The target is an OmpA-like domain-containing protein from Bdellovibrio.

Target sequence: MHLSSALKIAASLTLVFALGACSSKSKKEDENVIGQRGNRGPDSALSGAAGDLRKSTKFSTLSQNIRFNVGSSELNASSRRALDEIASELKKTSNSYEKIRISGLTDPQGDADRNLRLSEARAMRVRDYLVSRGVSEDKLETIGKGAVARESLGTSSQMARDRRVDFEIVE

Starting binder sequence: DKERIKKLEKEIKALEEKLREKGIDPEEFAAKFFYLKYGEGLSAEAAINAIAPDASDEAKDLLNDYAIYLFVYANYARRAAKQ

Folding the sequences together gives this model.
């Protein structure tokens, strides 16, 4: 059985790709860098930033708009734009929360195991994207919830809304 | 947990067997797919079409599922390594 070879390749590649998203390890800035102002990179606007993520209407509005095509965990351009703004909100308010739980969901169609794996992938893809935009990985957790708990398929519009991730602020 | 990883490994094995029945080497696909997607920046669909342009729609759907399952597995393996 050679399943372990493909799995080892996948595990190794995920670790390598995660390196591209992690910039917080860097001592790239000289120790003479003053508050990281005007340097490179994310987190350049730390001074005076304050707020409570629970009160952010931008976060609450944007977090409802992360949707997916059937059978896909790929982020489209609209979702990436929303996540860029969400990442900005998460970084600005990082002291106001302990963790954000990212829950993936699918529409009711198809196999339960497949929907579980797809929903897991959706949550993980969103987390990886947010990390790539400078959100600390230890502030994020993911869960796949599988298909929405609805016995009927619903309309095409309802199913499009089912294919999503949800965000929860975890104390 | 370990039980979910074991179940996922069985599911991946079943997908690999279906791919072999369709004449597709899963290990060769996995290596090419991850290179194209993460090294070259292709979408999953574009990478699948580049590797297996003549595959049936059914085979391409299986390849898409396989890529998803491998991605989820890699995430579980990374979490387990942090334990």
């Amino acid at each position: 059985m050679h399943l372990s070879s493909a799995l080892k390749i996948a595990a190794s590649l995920t670790l390598v790709f995660a390196l591209g998203a992690c910039s917080s390890k860097s001592k790239k800035e000289d120790e003479n860098v003053i508050g990281q102002r005007g340097n490179r990179g994310p987190d350049s606007a730390l001074s005076g930033a304050a707020g409570d993520l629970r009160k952010s209407t931008k976060f609450s509005t944007l977090s409802q708009n992360i949707r997916f095509n059937v059978g896909s965990s790929e982020l489209n351009a609209s979702s990436r734009r929303a996540l860029d703004e969400i990442a900005s909100e998460l970084k600005k308010t990082s002291n106001s929360y302990e963790k954000i739980r990212i829950s993936g969901l699918t529409d009711p169609q198809g196999d339960a195991d497949r929907n579980l794996r797809l929903s897991e992938a959706r949550a993980m893809r969103v987390r990886d994207y947010l990390v790539s935009r400078g959100v600390s990985e230890d502030k994020l957790e993911t869960i796949g919830k599988g298909a929405v708990a609805r016995e009927s398929l619903g309309t095409s519009s309802q199913m499009a809304r089912d294919r999503r991730v949800d965000f929860e602020i975890v104390e | 947990d370990k039980e979910r990883i074991k179940k996922l490994e069985k599911e991946i094995k079943a997908l690999e067997e279906k791919l072999r029945e369709k004449g597709i080497d899963p290990e060769e696909f996995a290596a090419k797919f991850f290179y194209l997607k993460y090294g070259e920046g292709l979408s999953a669909e574009a990478a699948i079409n580049a590797i297996a342009p003549d595959a049936s729609d059914e085979a391409k759907d299986l390849l898409n599922d396989y890529a998803i399952y491998l991605f989820v597995y890699a995430n579980y393996a990374r979490r387990a390594a942090k334990q």

All structures and binding changes here are computed predictions, and none has been checked by measurement.

## Design 1

Problem: What happens with K37Q in the binder's helix 2 and Y69E in its helix 4?

Solution: The pair is expected to help. K37 formed a salt bridge with target E74 but sat near the positive target R125; neutral Q37 hydrogen-bonds to E74 without that repulsion. E69 keeps tyrosine's contact with target R117 and adds a salt bridge. Either edit could be responsible, and this design becomes the parent.

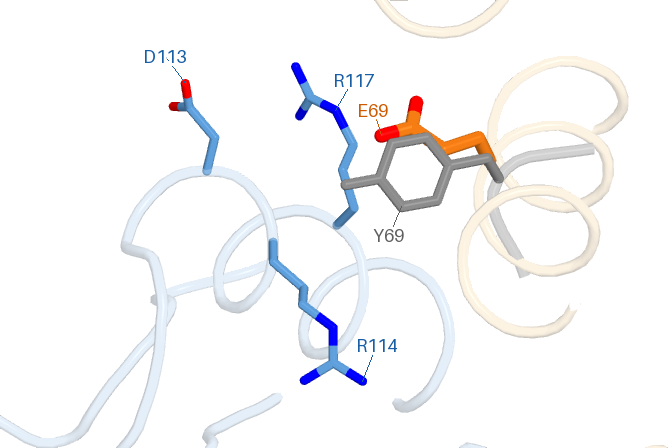
Y69E beside target D113, R114 and R117, with the old side chain gray, the new orange and target residues blue. These views use one predicted model apiece and draw its polar contacts as dashes; the discussion ignores those that don't recur across predictions.

## Design 2

Problem: How does the parent take K7Y, I68V and L70I?

Solution: Together they are expected to hurt badly. In helix 1, Y7 trades a salt bridge with target D113 for a hydrogen bond. In helix 4, shorter V68 only grazes target R117 and L118, and I70 loses leucine's contact with target L7. Looser packing may be the cause.

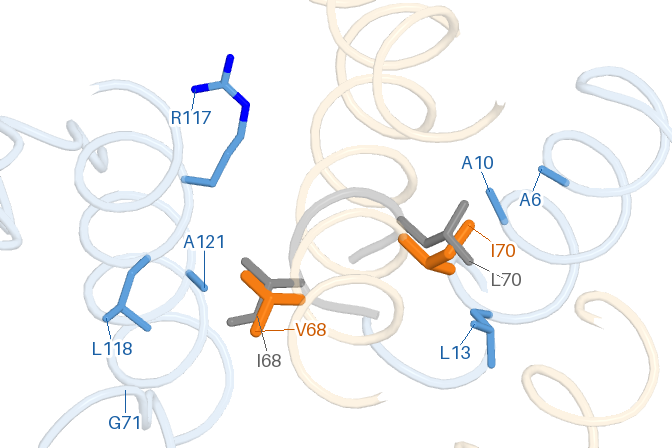
I68V and L70I near target A6, R117 and L118.

## Design 3

Problem: What comes of E69Y with F71Q, both in helix 4?

Solution: The combination is computed to be unfavorable. Y69 gives up the salt bridge but lies against target R114 and R117. F71 rested on target A121, M124 and R125, a surface that polar Q71 hardly reaches.

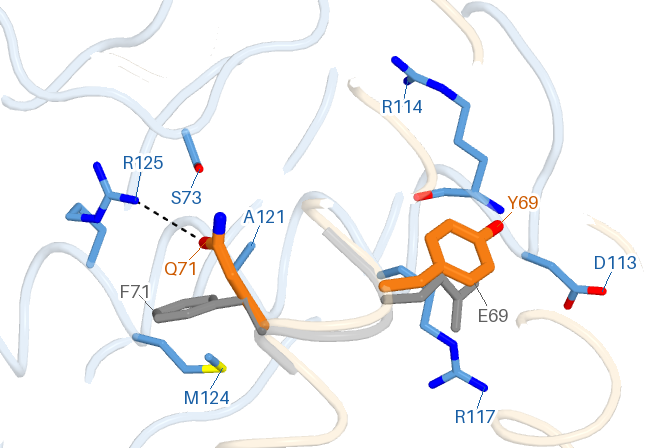
F71Q and E69Y near target R114, R117, M124 and R125.

## Design 4

Problem: And E69Y alone?

Solution: This edit is expected to help. Tyrosine loses the salt bridge to target R117 but still lies against it, so a broad ring may suit that arginine better than an opposite charge. This points to F71Q as the liability in design 3 and K37Q as the gain in design 1. The new parent carries only K37Q.

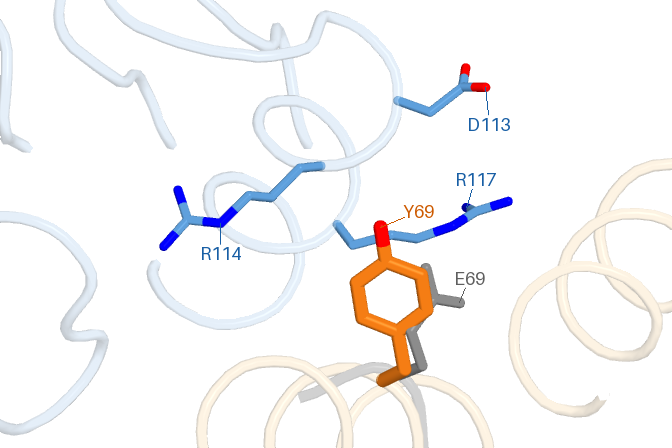
E69Y beside target D113, R114 and R117.

## Design 5

Problem: Do D61Q and N75S in helix 4 matter?

Solution: Predicted binding is about unchanged. D61 had no stable partner, and Q61 only brushes target R114. Serine preserves asparagine's contact with target M124. The parent stays.

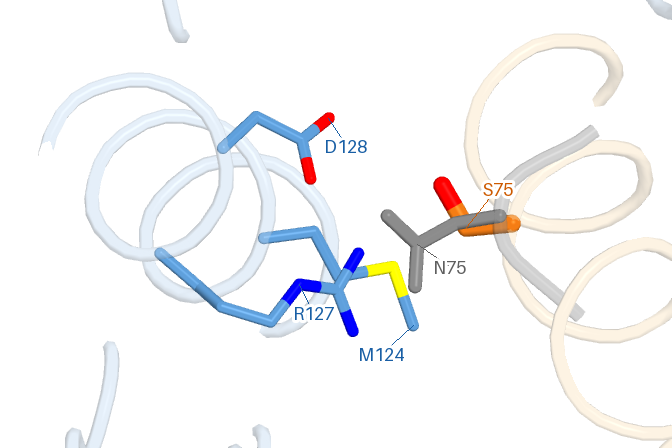
N75S near target M124, R127 and D128.

## Design 6

Problem: What follows from I68L and V72F in helix 4?

Solution: They are computed to be strongly unfavorable, and the binder can no longer be placed reliably. I68 lay against target L118, and V72 against target E120, A121 and M124. Phenylalanine may be too bulky there, though leucine's different branching could also contribute.

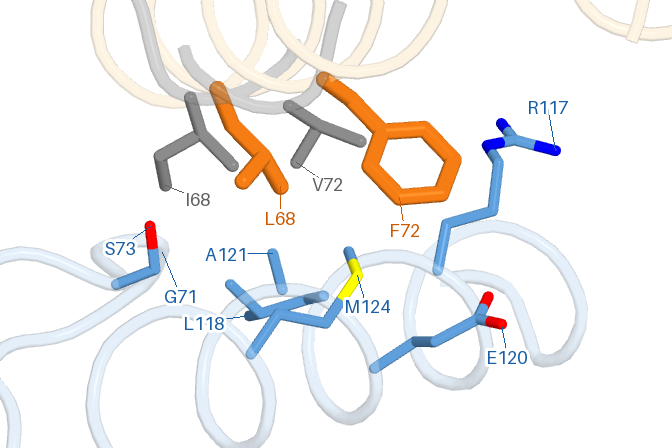
V72F and I68L near target L118, E120, A121 and M124.

## Design 7

Problem: What do the charge reversals K2E, K13E and E40K do?

Solution: Their computed effect is neutral, and they are dropped. Binder positions 2 and 40 have no lasting target contact either way. In helix 1, K13 skimmed target M1, while E13 settles against target L3 without evident benefit.

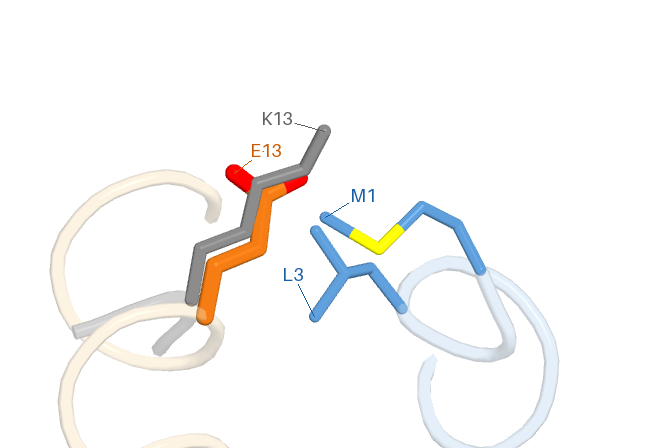
K13E near target M1 and L3.

## Design 8

Problem: What about D61Q by itself?

Solution: It is expected to make little difference. Neither side chain holds a steady contact with the target. Design 5 therefore probably hid no opposing effects, and N75S looks neutral too.

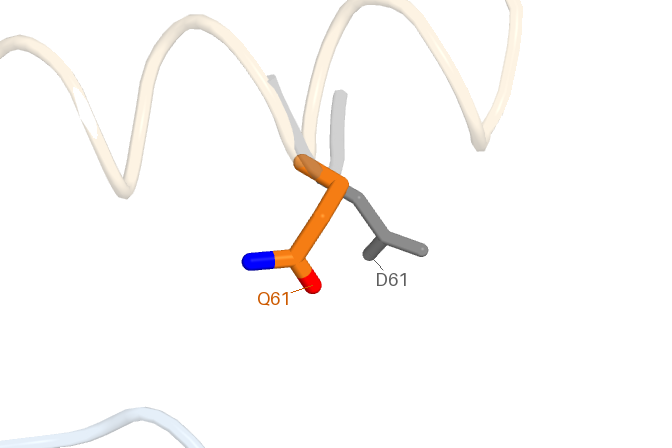
D61Q, with no target residue close enough to draw.

## Design 9

Problem: How do E11A, F71M and V72K fare?

Solution: This set is expected to hurt greatly, leaving no trustworthy binding arrangement. Alanine cannot make E11's salt bridge from helix 1 to target R117. The other edits remove a ring and introduce a charge where the parent covers target A121 and M124. Any of these could contribute.

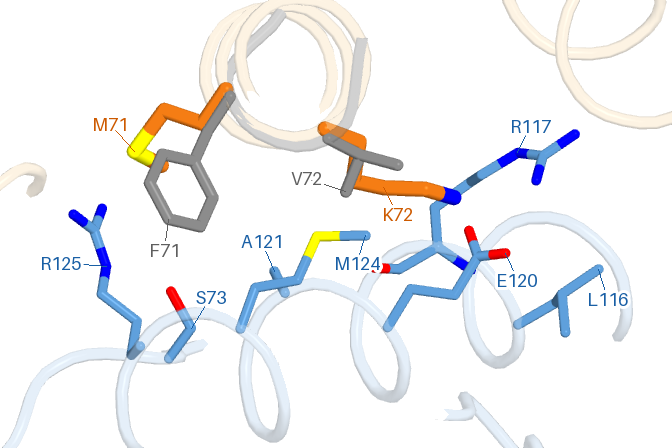
V72K and F71M laid onto the parent's pose, near target E120, A121, M124 and R125.

## Design 10

Problem: What is the effect of Q37R with R78H?

Solution: The pair is computed to be unfavorable. R37 forms a salt bridge with target E74 but, like the original lysine, brings positive charge near target R125. In helix 4, H78 loses arginine's packing against target T14 and A18 and its salt bridge to target D128. Both are plausible costs.

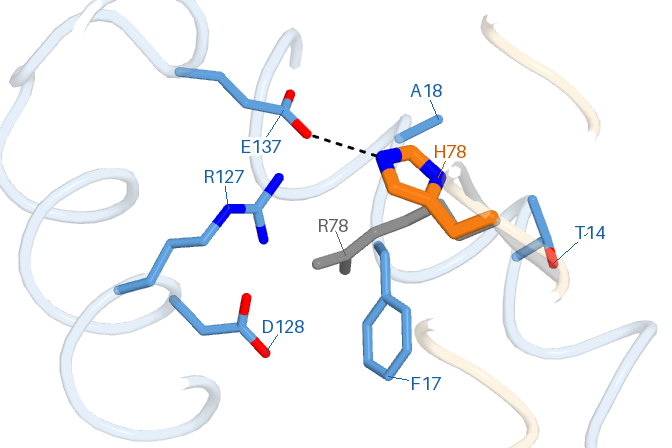
R78H near target T14, A18, R127, D128 and E137.

## Design 11

Problem: How does the binder respond to K13E, N75D and A77L?

Solution: These edits are expected to help. D75 keeps asparagine's contact with target M124 and adds a salt bridge to target R127. E13 meets target L3, and L77 lightly touches target T14, where alanine had no steady contact. Binder helix 2 also gains packing against target I9 and L13. All three edits enter the new parent.

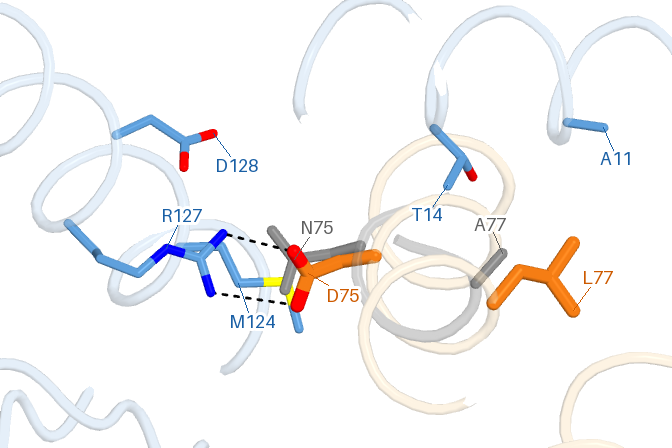
N75D and A77L near target T14, M124 and R127.

## Design 12

Problem: What if E13K restores the lysine?

Solution: The reversal is computed to be roughly neutral, although K13 only grazes target H2, L3 and S4. The previous gain thus probably comes from N75D, A77L or both. The parent keeps E13.

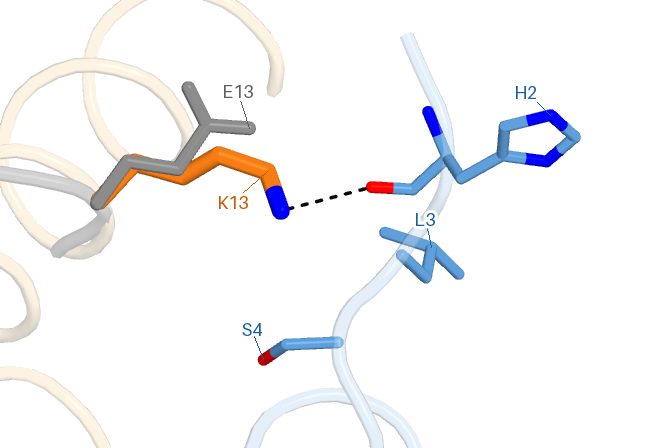
E13K beside target H2, L3 and S4.

## Design 13

Problem: Where do L8A, Q37R and I68R lead?

Solution: They are computed to be highly unfavorable, and no dependable pose emerges. Binder L8 and I68 both lay against target R117, with I68 also on target L118. Alanine shortens one contact, while arginines at 68 and 37 could repel target R117 and R125. The blame cannot be divided.

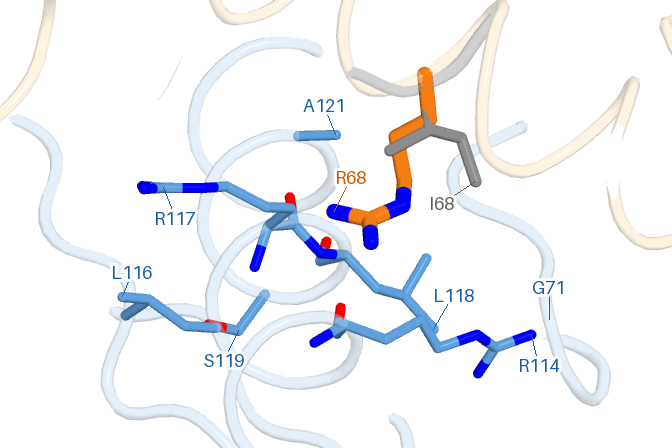
I68R laid onto the parent's pose, near target R114, R117 and L118.

## Design 14

Problem: What happens with F34M, A44P and A74R, in helices 2, 3 and 4?

Solution: Little change is predicted. M34 keeps target L13 but loses target I9. P44 replaces a backbone hydrogen bond to target E74 with packing. R74 stays against target A10 and hydrogen-bonds to target T14. The surviving contacts may suffice, but the edits are not kept.

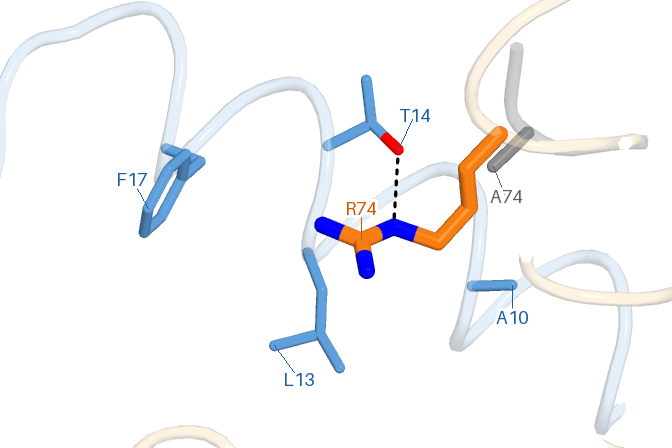
A74R among target A10, L13, T14 and F17.

## Design 15

Problem: What does the larger ring of F71W do?

Solution: It is expected to hurt. Tryptophan retains phenylalanine's contacts with target F17, A121 and M124 but loses target R125, and binder Y76 comes away from M124. The extra bulk may disturb the fit.

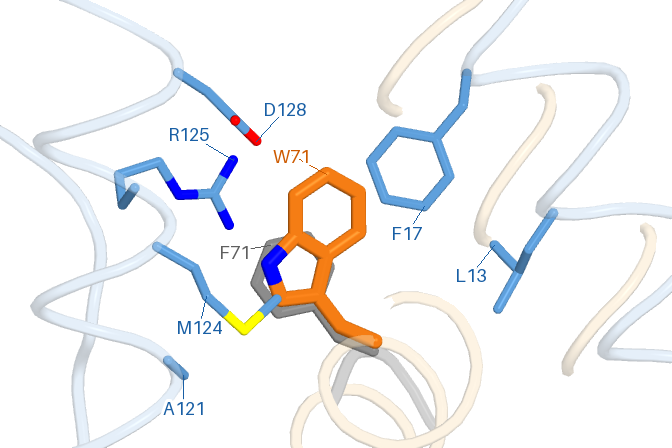
F71W among target F17, A121, M124 and R125.

## Design 16

Problem: And the smaller side chain of F71I?

Solution: This edit is computed to be unfavorable. Isoleucine merely brushes target R125 and loses target F17, A121 and M124. Alongside glutamine and tryptophan, it suggests that the site needs phenylalanine's size and flat shape as well as its nonpolar character.

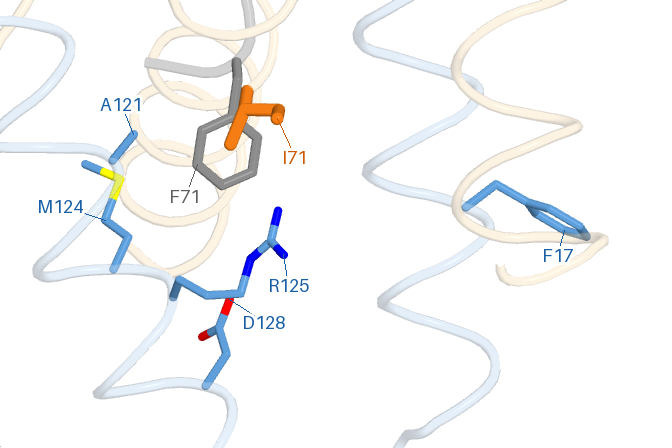
F71I near target F17, A121, M124 and R125.

## Design 17

Problem: Does E16R in helix 1 change anything?

Solution: No appreciable effect is expected. E16 skimmed target H2 and A6, and R16 skims only A6, so charge seems unimportant at this edge. The parent stands.

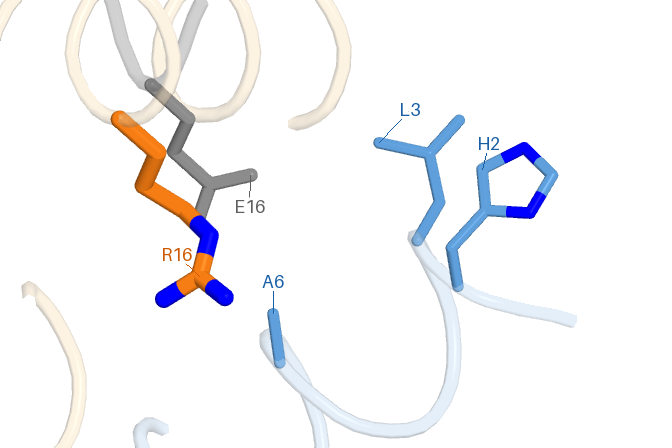
E16R near target H2, L3 and A6.

## Design 18

Problem: What results from E11L, Y69H and R78K?

Solution: Together they are expected to hurt severely. L11 loses the salt bridge to target R117. H69 still touches R117 but gives up tyrosine's packing and hydrogen bond with target R114. K78 retains target T14 while losing target F17 and the salt bridge to target E137. No single loss can be held responsible.

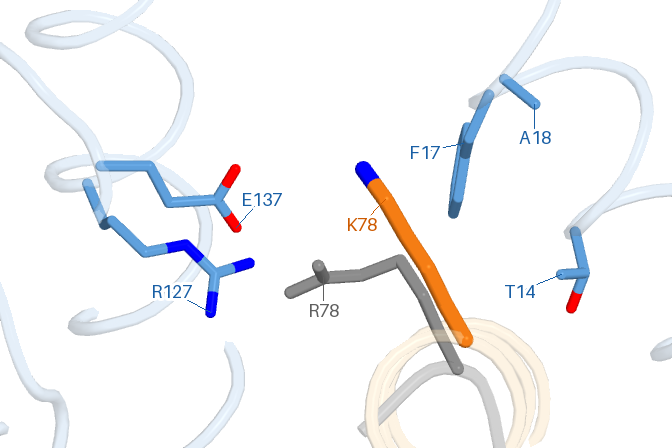
R78K near target T14, F17, R127 and E137.

## What the target wants

The best binder is design 11, carrying K13E, K37Q, N75D and A77L, and it is predicted to bind far better than the start.

Final sequence: DKERIKKLEKEIEALEEKLREKGIDPEEFAAKFFYLQYGEGLSAEAAINAIAPDASDEAKDLLNDYAIYLFVYADYLRRAAKQ

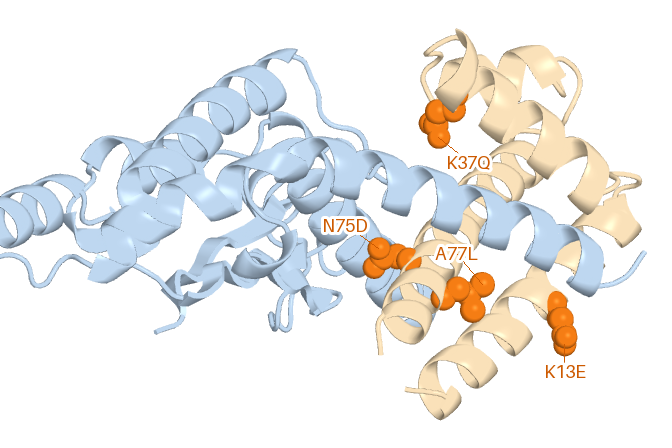
The final complex, target pale blue and binder pale orange, with side chains that differ from the start as orange spheres.

The predictions favor a closely fitted binder helix 4. The clearest preferences are phenylalanine at 71, against target F17, A121, M124 and R125, and tyrosine over glutamate at 69, against target R114 and R117. In helix 2, they favor neutral glutamine over lysine at 37, between target E74 and R125.

Evidence from combined edits is less certain. It supports keeping the branched, nonpolar I68 and V72, glutamate at 11 facing target R117, and arginine at 78 reaching target E137. Aspartate at 75, facing target R127, and leucine at 77 are favored as a pair. Binder positions 13, 16 and 61 appear tolerant.

The predictions argue against resizing F71 or placing positive charge at 37, and, more tentatively, against bulk or positive charge at 68 and 72. An added salt bridge is not enough to justify an edit, as E69 suggests.